Mutating a minibinder against a Theileria orientalis protein

Target, a ribosomal protein/NADH dehydrogenase domain-containing protein (possibly one domain of it): MIHPRRLDRIIHASPLSLKYISKVTLRFSNENKLAKSFVRDYFPLMAHENPHIQFHNKCVENKPEHCVIHLEDGSSRVFNLRFYLYPQQLMQRILDLNDD

Starting binder, 91 residues: SKEEKEKEAKRRLIYFLFLFGASKNELQILLQNPKEAQKVLKRVMEESYEKSKELMETASGEDRKFLEKRIRMLERAMASGEYLKIYEKYQ

This is the structural model for those sequences.
Amino acid sequence: MIHPRRLDRIIHASPLSLKYISKVTLRFSNENKLAKSFVRDYFPLMAHENPHIQFHNKCVENKPEHCVIHLEDGSSRVFNLRFYLYPQQLMQRILDLNDD
Amino acid sequence: SKEEKEKEAKRRLIYFLFLFGASKNELQILLQNPKEAQKVLKRVMEESYEKSKELMETASGEDRKFLEKRIRMLERAMASGEYLKIYEKYQ
């Protein structure tokens, strides 16, 4: 049996080192449970490991729902929230930017 | 060492299943009961595949390419016919 603390470490254990990111902006409707869960569960983890990142969330209606990642070089990447089934998939996509 | 490689393989499998929606309780079952692990693994893979195909119906451009990559990954994992070997593919 894996110890419960070890399971939590596996799920959240990667350092969320995001040195290349300056700002994260989430735009979503009040009905978007994935986005709410992502803000609740991942914004605190990212902020703890990366105090330089600014975090914004904005409630929008009848507009595309996005996660916008602003990079230190001034560019940005836009992830359409509809294509992520679970908040951890969005987190992994952000971490994968290191490979781009 | 062999023990370190086994721990890493199990860690990658657990993380993979988490990415595709397995709950913490389901992940504990995976580690305790191999027969039940097979059922959870099959369910997680098939549900994620069907949901991703539904999203493909309206996807275009870069979103479509992203979904196609996810679907190909799931198809390869399911087509192996050996769900317990999935962690070998995520090394």

The site had two parts. Binder helices 1 and 2 met the target's N-terminal Ile2, Leu7, Asp8, Ile10 and Ile11, with helix 1 also reaching Gln88, Gln89 and Gln92. Binder helices 3 and 4 covered the target loop from Arg82 to Leu85 and nearby Arg93. All structures and binding effects described here were predicted, not measured.

Step 1 made Q28N in helix 2, where Gln28 rested on target Leu7. The predicted interface became neither stronger nor weaker, and the mutation was not kept. The shorter Asn28 had no stable target contact, suggesting that this packing contributed little.

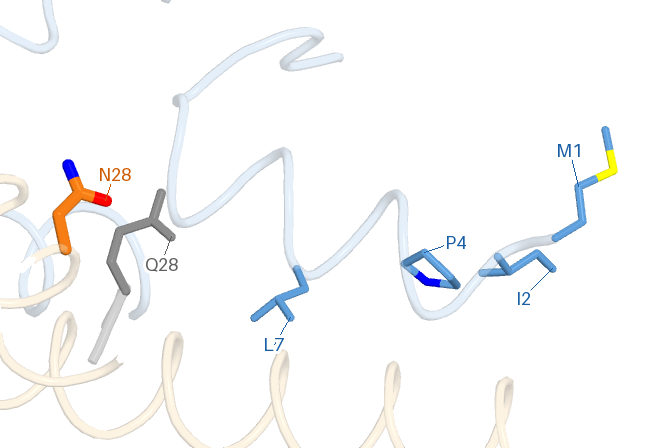
Q28N near target Met1, Ile2, Pro4 and Leu7, with the old side chain gray, the new one orange and target residues blue. The close-ups each come from a single predicted structure, whose polar contacts are dashed; the text follows the consensus of the predictions, so the two can differ.

Step 2 tried S52A in helix 3, where Ser52 grazed target Leu85. Predicted binding was reduced, and serine stayed. The variant could not be placed reliably on the target. The hydroxyl may have mattered locally, but so light a contact did not explain the loss.

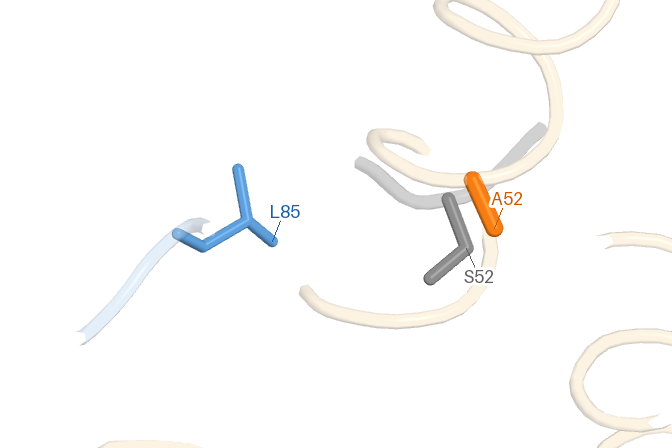
S52A beside target Leu85.

Step 3 introduced F66Y in helix 4, where Phe66 lay against target Tyr84 and Arg93. The model expected improved binding, and this became the working design. Tyr66 kept both contacts. Its hydroxyl probably suited these partly polar neighbors while the ring preserved the packing, although no new hydrogen bond was seen.

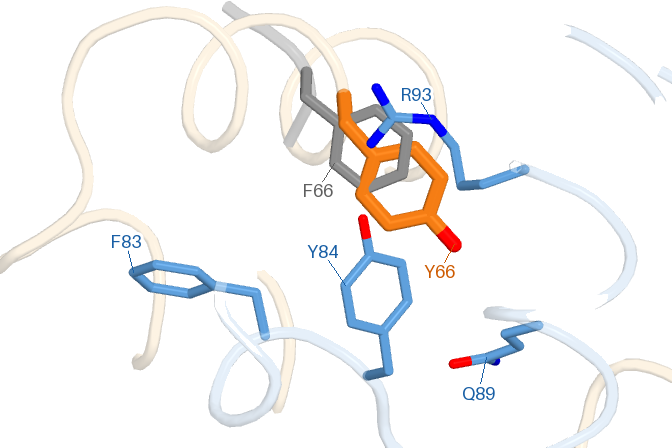
F66Y among target Phe83, Tyr84, Gln89 and Arg93.

Step 4 made K51F in helix 3, where Lys51 leaned on target Leu85. Modeled binding was far weaker than for the working design, so lysine stayed. Phe51 still met Leu85, but binder Leu19 lost contact with target Gln92. A rigid ring may have fitted less well than lysine's flexible chain, disturbing packing elsewhere.

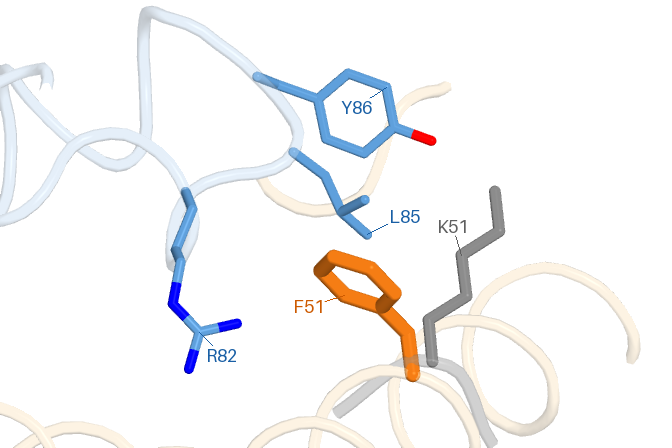
K51F near target Arg82, Leu85 and Tyr86.

Step 5 paired T58V and A59V at the end of helix 3. Thr58 hydrogen-bonded to target Arg82, and Ala59, in the following loop, touched target Phe83. Modeling suggested a large loss of affinity, and both were dropped. No reliable pose emerged. Valine could not supply threonine's hydrogen bond and might have crowded Phe83 at position 59, but these effects were not separated.

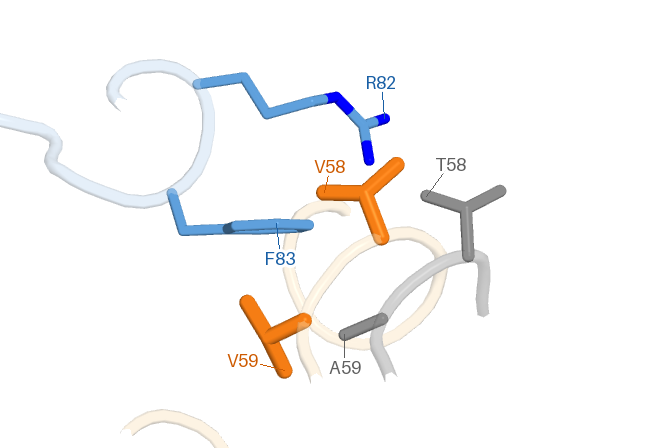
T58V and A59V laid onto the earlier pose, beside target Arg82 and Phe83.

Step 6 combined E8D and K24T. Glu8 had no stable target contact, while Lys24 in helix 2 lay against target Ile11. The predicted outcome was a loss against the working design, and neither was kept. Asp8 of the binder also lacked a partner, and Thr24 only brushed target Leu7. Threonine was plausibly too short to replace lysine, though aspartate could also have weakened helix 1.

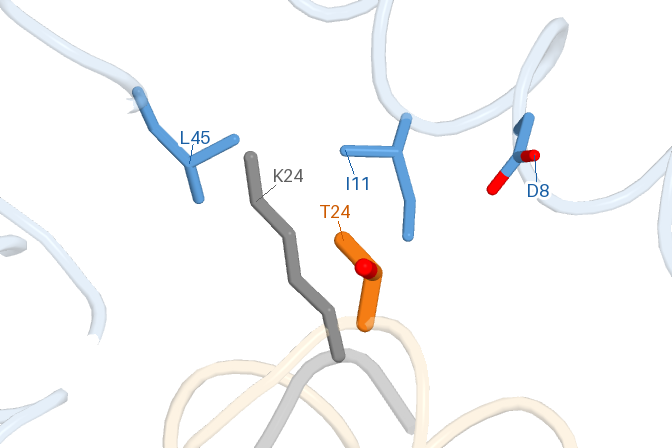
K24T near target Asp8, Ile11 and Leu45, with the old binder laid onto the new pose.

Step 7 applied R12Q, K51R and D63E. Arg12 had no steady partner, Lys51 met target Leu85, and Asp63 met target Phe83. The predicted interface became much weaker, and the set was discarded. Gln12 remained unengaged and Glu63 stayed on Phe83, while Arg51 merely grazed target Arg82. The binder shifted, losing Tyr15's hydrogen bond to target Gln92 and Leu19's packing against target Gln89. Larger side chains along the target loop may have displaced helix 1.

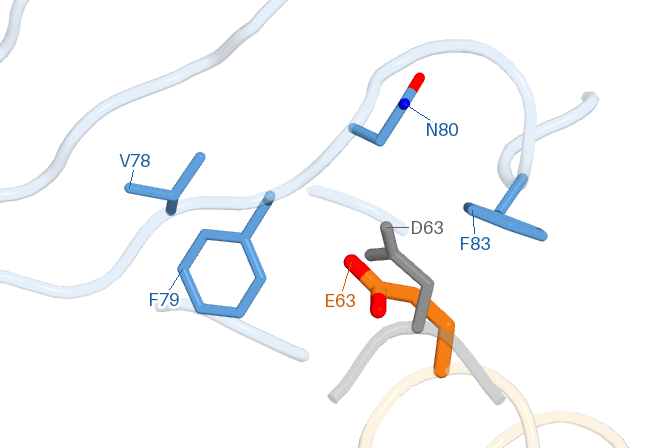
D63E near target Val78, Phe79, Asn80 and Phe83.

Step 8 paired F18Y and L30M. Phe18 in helix 1 contacted target Ile11 and Gln88, with a backbone hydrogen bond to the latter; Leu30 had no stable target contact. Predicted binding was enhanced, and both joined the working design. Tyr18 preserved the old contacts, and Met30 made none. Binder Tyr15 gained packing against target Ile11, and binder Gln32 against target Met1. The fit had perhaps tightened, though neither mutation could be credited alone.

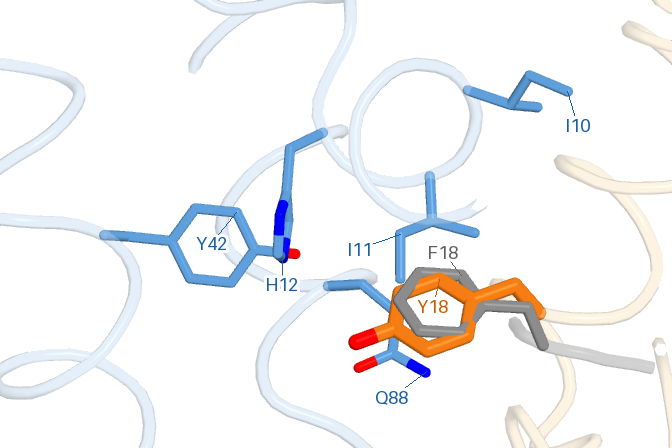
F18Y among target Ile10, Ile11, His12, Tyr42 and Gln88.

Step 9 made T58V and D63S, at the threonine bonded to target Arg82 and the aspartate against target Phe83. The model expected greatly diminished binding, and both were rejected. Val58 and Ser63 touched the same partners, but the hydrogen bond was gone. Its loss was a plausible cause, and a new bond from binder Tyr18 to target Tyr42 did not compensate.

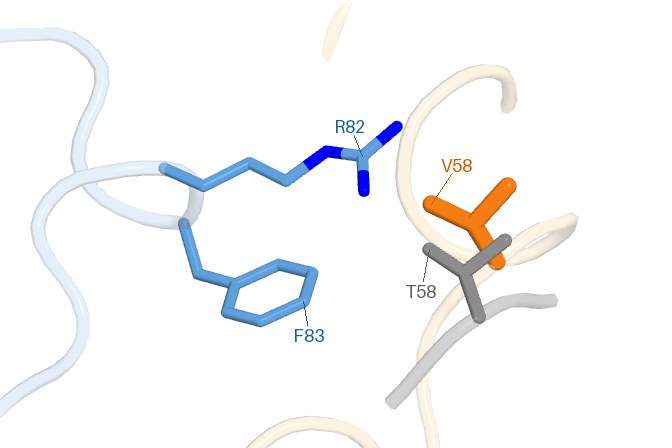
T58V beside target Arg82 and Phe83.

Step 10 tried K24Y and Q32H in helix 2. Lys24 now lay across target Leu7 and Ile11 and formed a salt bridge with target Asp8; Gln32 touched target Met1. Computed binding was far weaker than for the working design, which was retained. Tyr24 kept only Leu7, His32 had no steady partner, and binder Gln28 lost a hydrogen bond to the backbone of target Ile2. Lysine probably suited this spot by offering both a hydrocarbon stem and a positive tip.

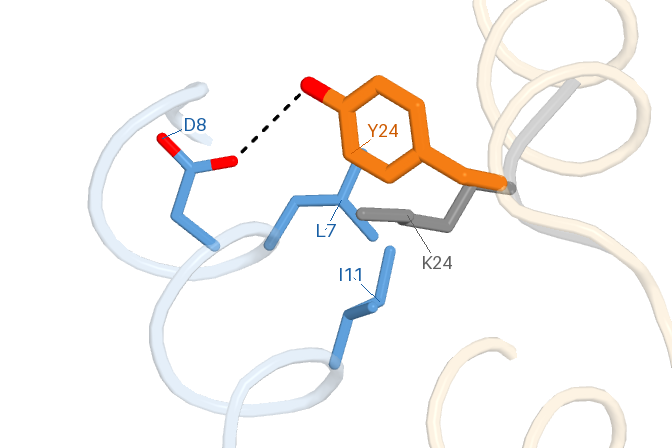
K24Y near target Leu7, Asp8 and Ile11.

Step 11 combined K51I and T58G, whose original residues engaged target Leu85 and Arg82, respectively. Modeling suggested that the binder lost affinity, and the pair was dropped. Ile51 still met Leu85, while Gly58 only skimmed target Arg82 and Phe83. Binder Glu62 gained a salt bridge to target Arg77, but losing the threonine hydrogen bond and putting glycine in a helix may have cost more.

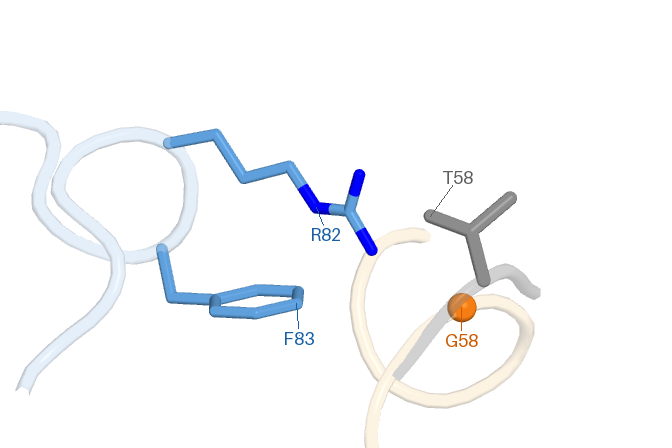
T58G beside target Arg82 and Phe83.

Step 12 made E3K early in helix 1, where Glu3 had no stable target contact. The predicted outcome was a wash, and glutamate stayed. Lys3 found no partner either, so the charge reversal was probably too remote to matter.

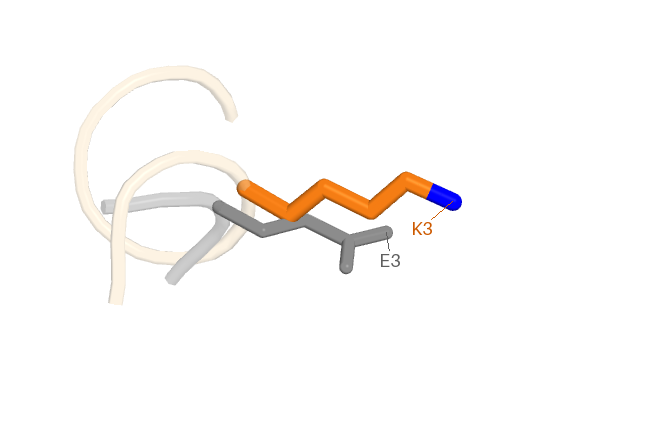
E3K, with no target residue close enough to draw.

Step 13 applied Y18F, L31M and L55W. On the target, Tyr18 contacted Ile11 and Gln88, Leu31 met Ile2, and Leu55 met Phe83. The predicted interface became weaker, and none was kept. Phe18 added target His12 but lost the backbone bond to Gln88, Met31 only grazed target Leu7, and Trp55 spread over target Phe83, Tyr84 and Leu85. Binder Glu62 engaged target Arg77, while both contacts gained in step 8 and binder Gln28's hydrogen bond disappeared. Extra contact around the loop apparently failed to offset losses near the target's N-terminus.

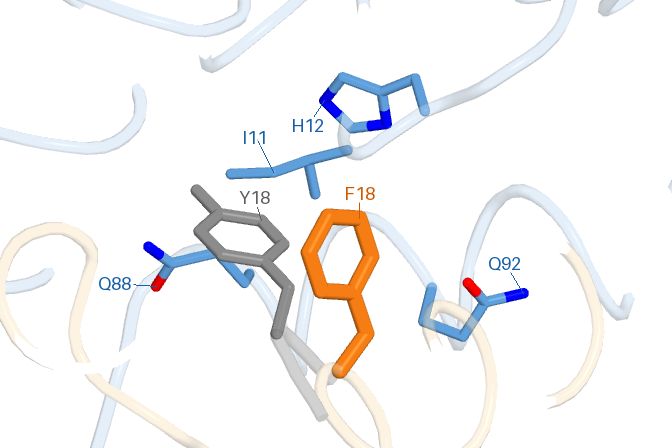
Y18F near target Ile11, His12, Gln88 and Gln92, with the old binder laid onto the new pose.

Step 14 introduced L19R, S52G and A59G. Leu19 sat against target Gln88, Gln89 and Gln92, with a backbone hydrogen bond to Gln89; Ser52 and Ala59 bordered target Leu85 and Phe83, respectively. Predicted binding was sharply reduced, and the set was discarded. With no dependable pose, the cause remained uncertain. A bulky charge at position 19 or added flexibility from two glycines could have contributed.

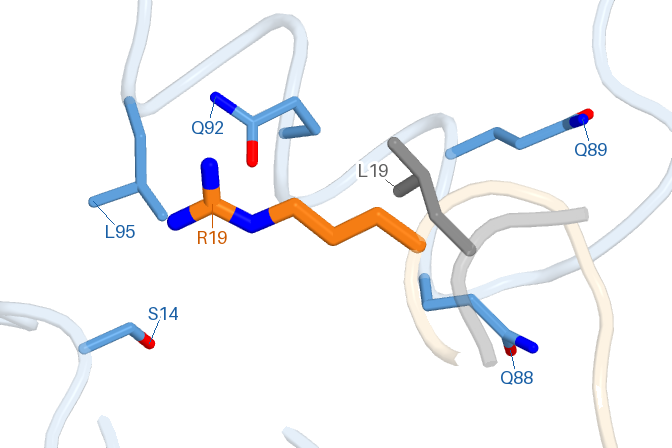
L19R near target Ser14, Gln88, Gln89, Gln92 and Leu95.

Step 15 made L19F alone, at the same leucine among the three target glutamines. The model expected diminished binding, so leucine stayed. Phe19 kept its predecessor's contacts and binder Arg70 gained packing against target Gln89, but binder Tyr15 lost packing against target Gln92. The larger ring may have crowded its neighbor on helix 1.

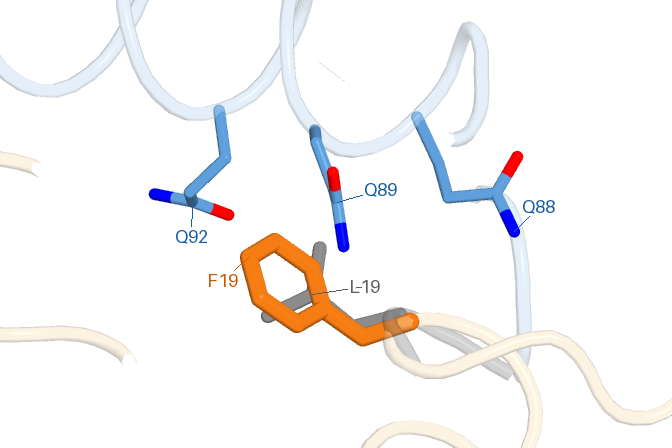
L19F against target Gln88, Gln89 and Gln92.

Step 16 paired R11Y and L55D, where Arg11 rested on target Ile10 and Leu55 on target Phe83. Modeled binding was far weaker than for the working design, and both were dropped. Tyr11 kept Ile10, added target Ile2 and Arg6, and hydrogen-bonded to Arg6; binder Tyr18 also bonded to target Tyr42. Asp55 remained against Phe83, where the cost of burying a carboxylate likely outweighed those additions.

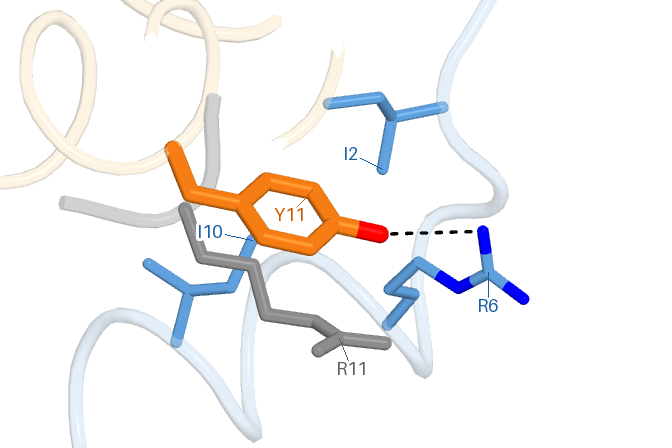
R11Y near target Ile2, Arg6 and Ile10.

Step 17 combined E6L, M45Y and S52T. Glu6 and Met45 had no stable target contacts, and Ser52 lightly touched target Leu85. The predicted outcome was a gain, and all three entered the working design. Leu6 and Tyr45 remained unengaged, and Thr52 still only grazed Leu85. However, binder Leu55 gained packing against Leu85, and binder Arg70 against target Gln89. A subtle resettling of the helices was plausible, with no single mutation shown to be responsible.

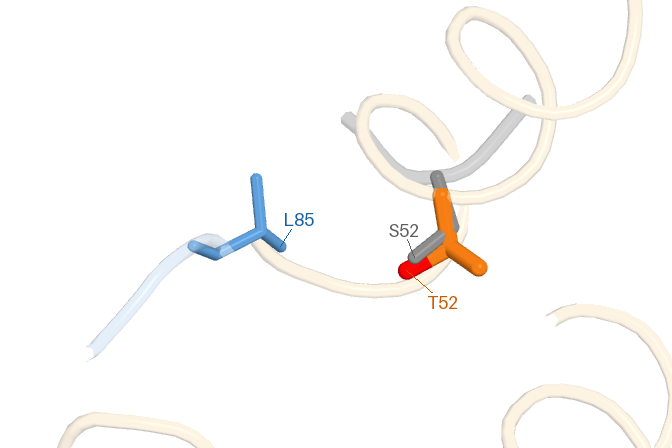
S52T beside target Leu85.

Step 18 made Y18K and Y66K. Tyr18 lay against target Ile11 and Gln88, and Tyr66 against target Tyr84 and Arg93. The predicted interface became much weaker, and both tyrosines stayed. No convincing pose was found. Removing a ring from each half of the interface probably cost packing, and Lys66 may also have repelled Arg93.

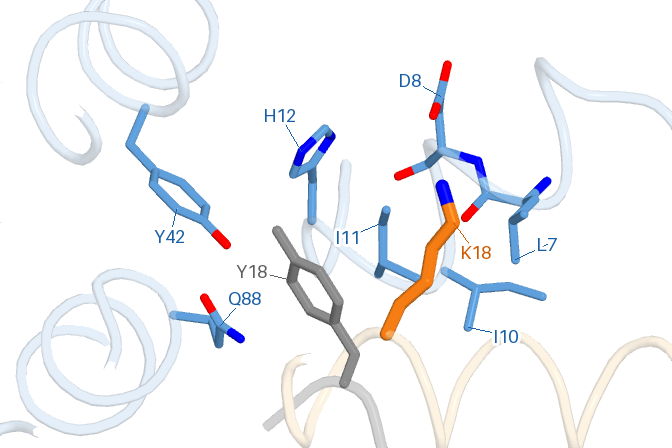
Y18K laid onto the earlier pose, near target Ile10, Ile11, Tyr42 and Gln88.

Step 19 tried Y15I and G21M. Tyr15 contacted target Ile10, Ile11 and Gln92, hydrogen-bonding to the last, while Gly21 in a binder loop brushed target Tyr86 and Gln88. Predicted binding was greatly reduced, and neither was kept. Ile15 had no steady partner, and Met21 only grazed Gln88. The binder shifted, gaining contacts with target Tyr42 and Tyr86 but losing packing against Ile10 and Gln88. Isoleucine probably lacked the reach to bridge the two target helices, though methionine's bulk could also have forced the move.

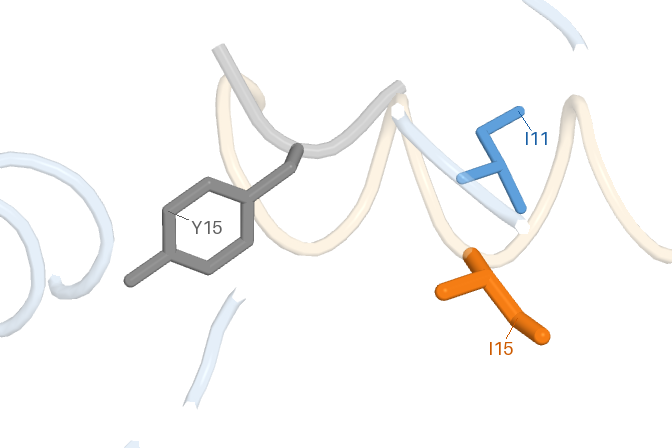
Y15I near target Ile11, with the old binder laid onto the new pose.

The best design came from step 17 and carried E6L, F18Y, L30M, M45Y, S52T and F66Y. It was predicted to bind far better than the start, with a confidently modeled interface.

Final binder: SKEEKLKEAKRRLIYFLYLFGASKNELQIMLQNPKEAQKVLKRVYEESYEKTKELMETASGEDRKYLEKRIRMLERAMASGEYLKIYEKYQ

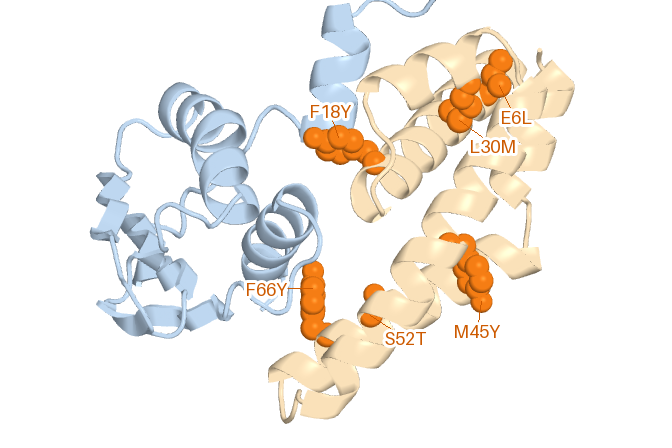
The final complex, with the target pale blue, the binder pale orange and side chains that differ from the start as orange spheres.

Overall, the predictions favored a binder that held both parts of the site. On helix 1, they favored tyrosines at 15 and 18 to span target Ile11 and the glutamine-rich helix, with leucine at 19 against target Gln88, Gln89 and Gln92. On helix 2, a long, positive Lys24 suited target Leu7 and Asp8. Along the target loop, they favored flexible Lys51 by Leu85, serine or threonine at 52, nonpolar Leu55 and small Ala59 by Phe83, the Thr58 hydroxyl for Arg82, and Tyr66 against Tyr84 and Arg93.

The predictions disfavored phenylalanine at binder positions 19 and 51 and alanine at 52, each tested alone. Combined mutations argued, less directly, against removing the rings at 15, 18 and 66, placing charge at 19 or 55, or giving up Lys24 or Thr58. Every predicted gain preserved the existing packing at the mutated positions, whereas new contacts did not rescue variants that disrupted established ones.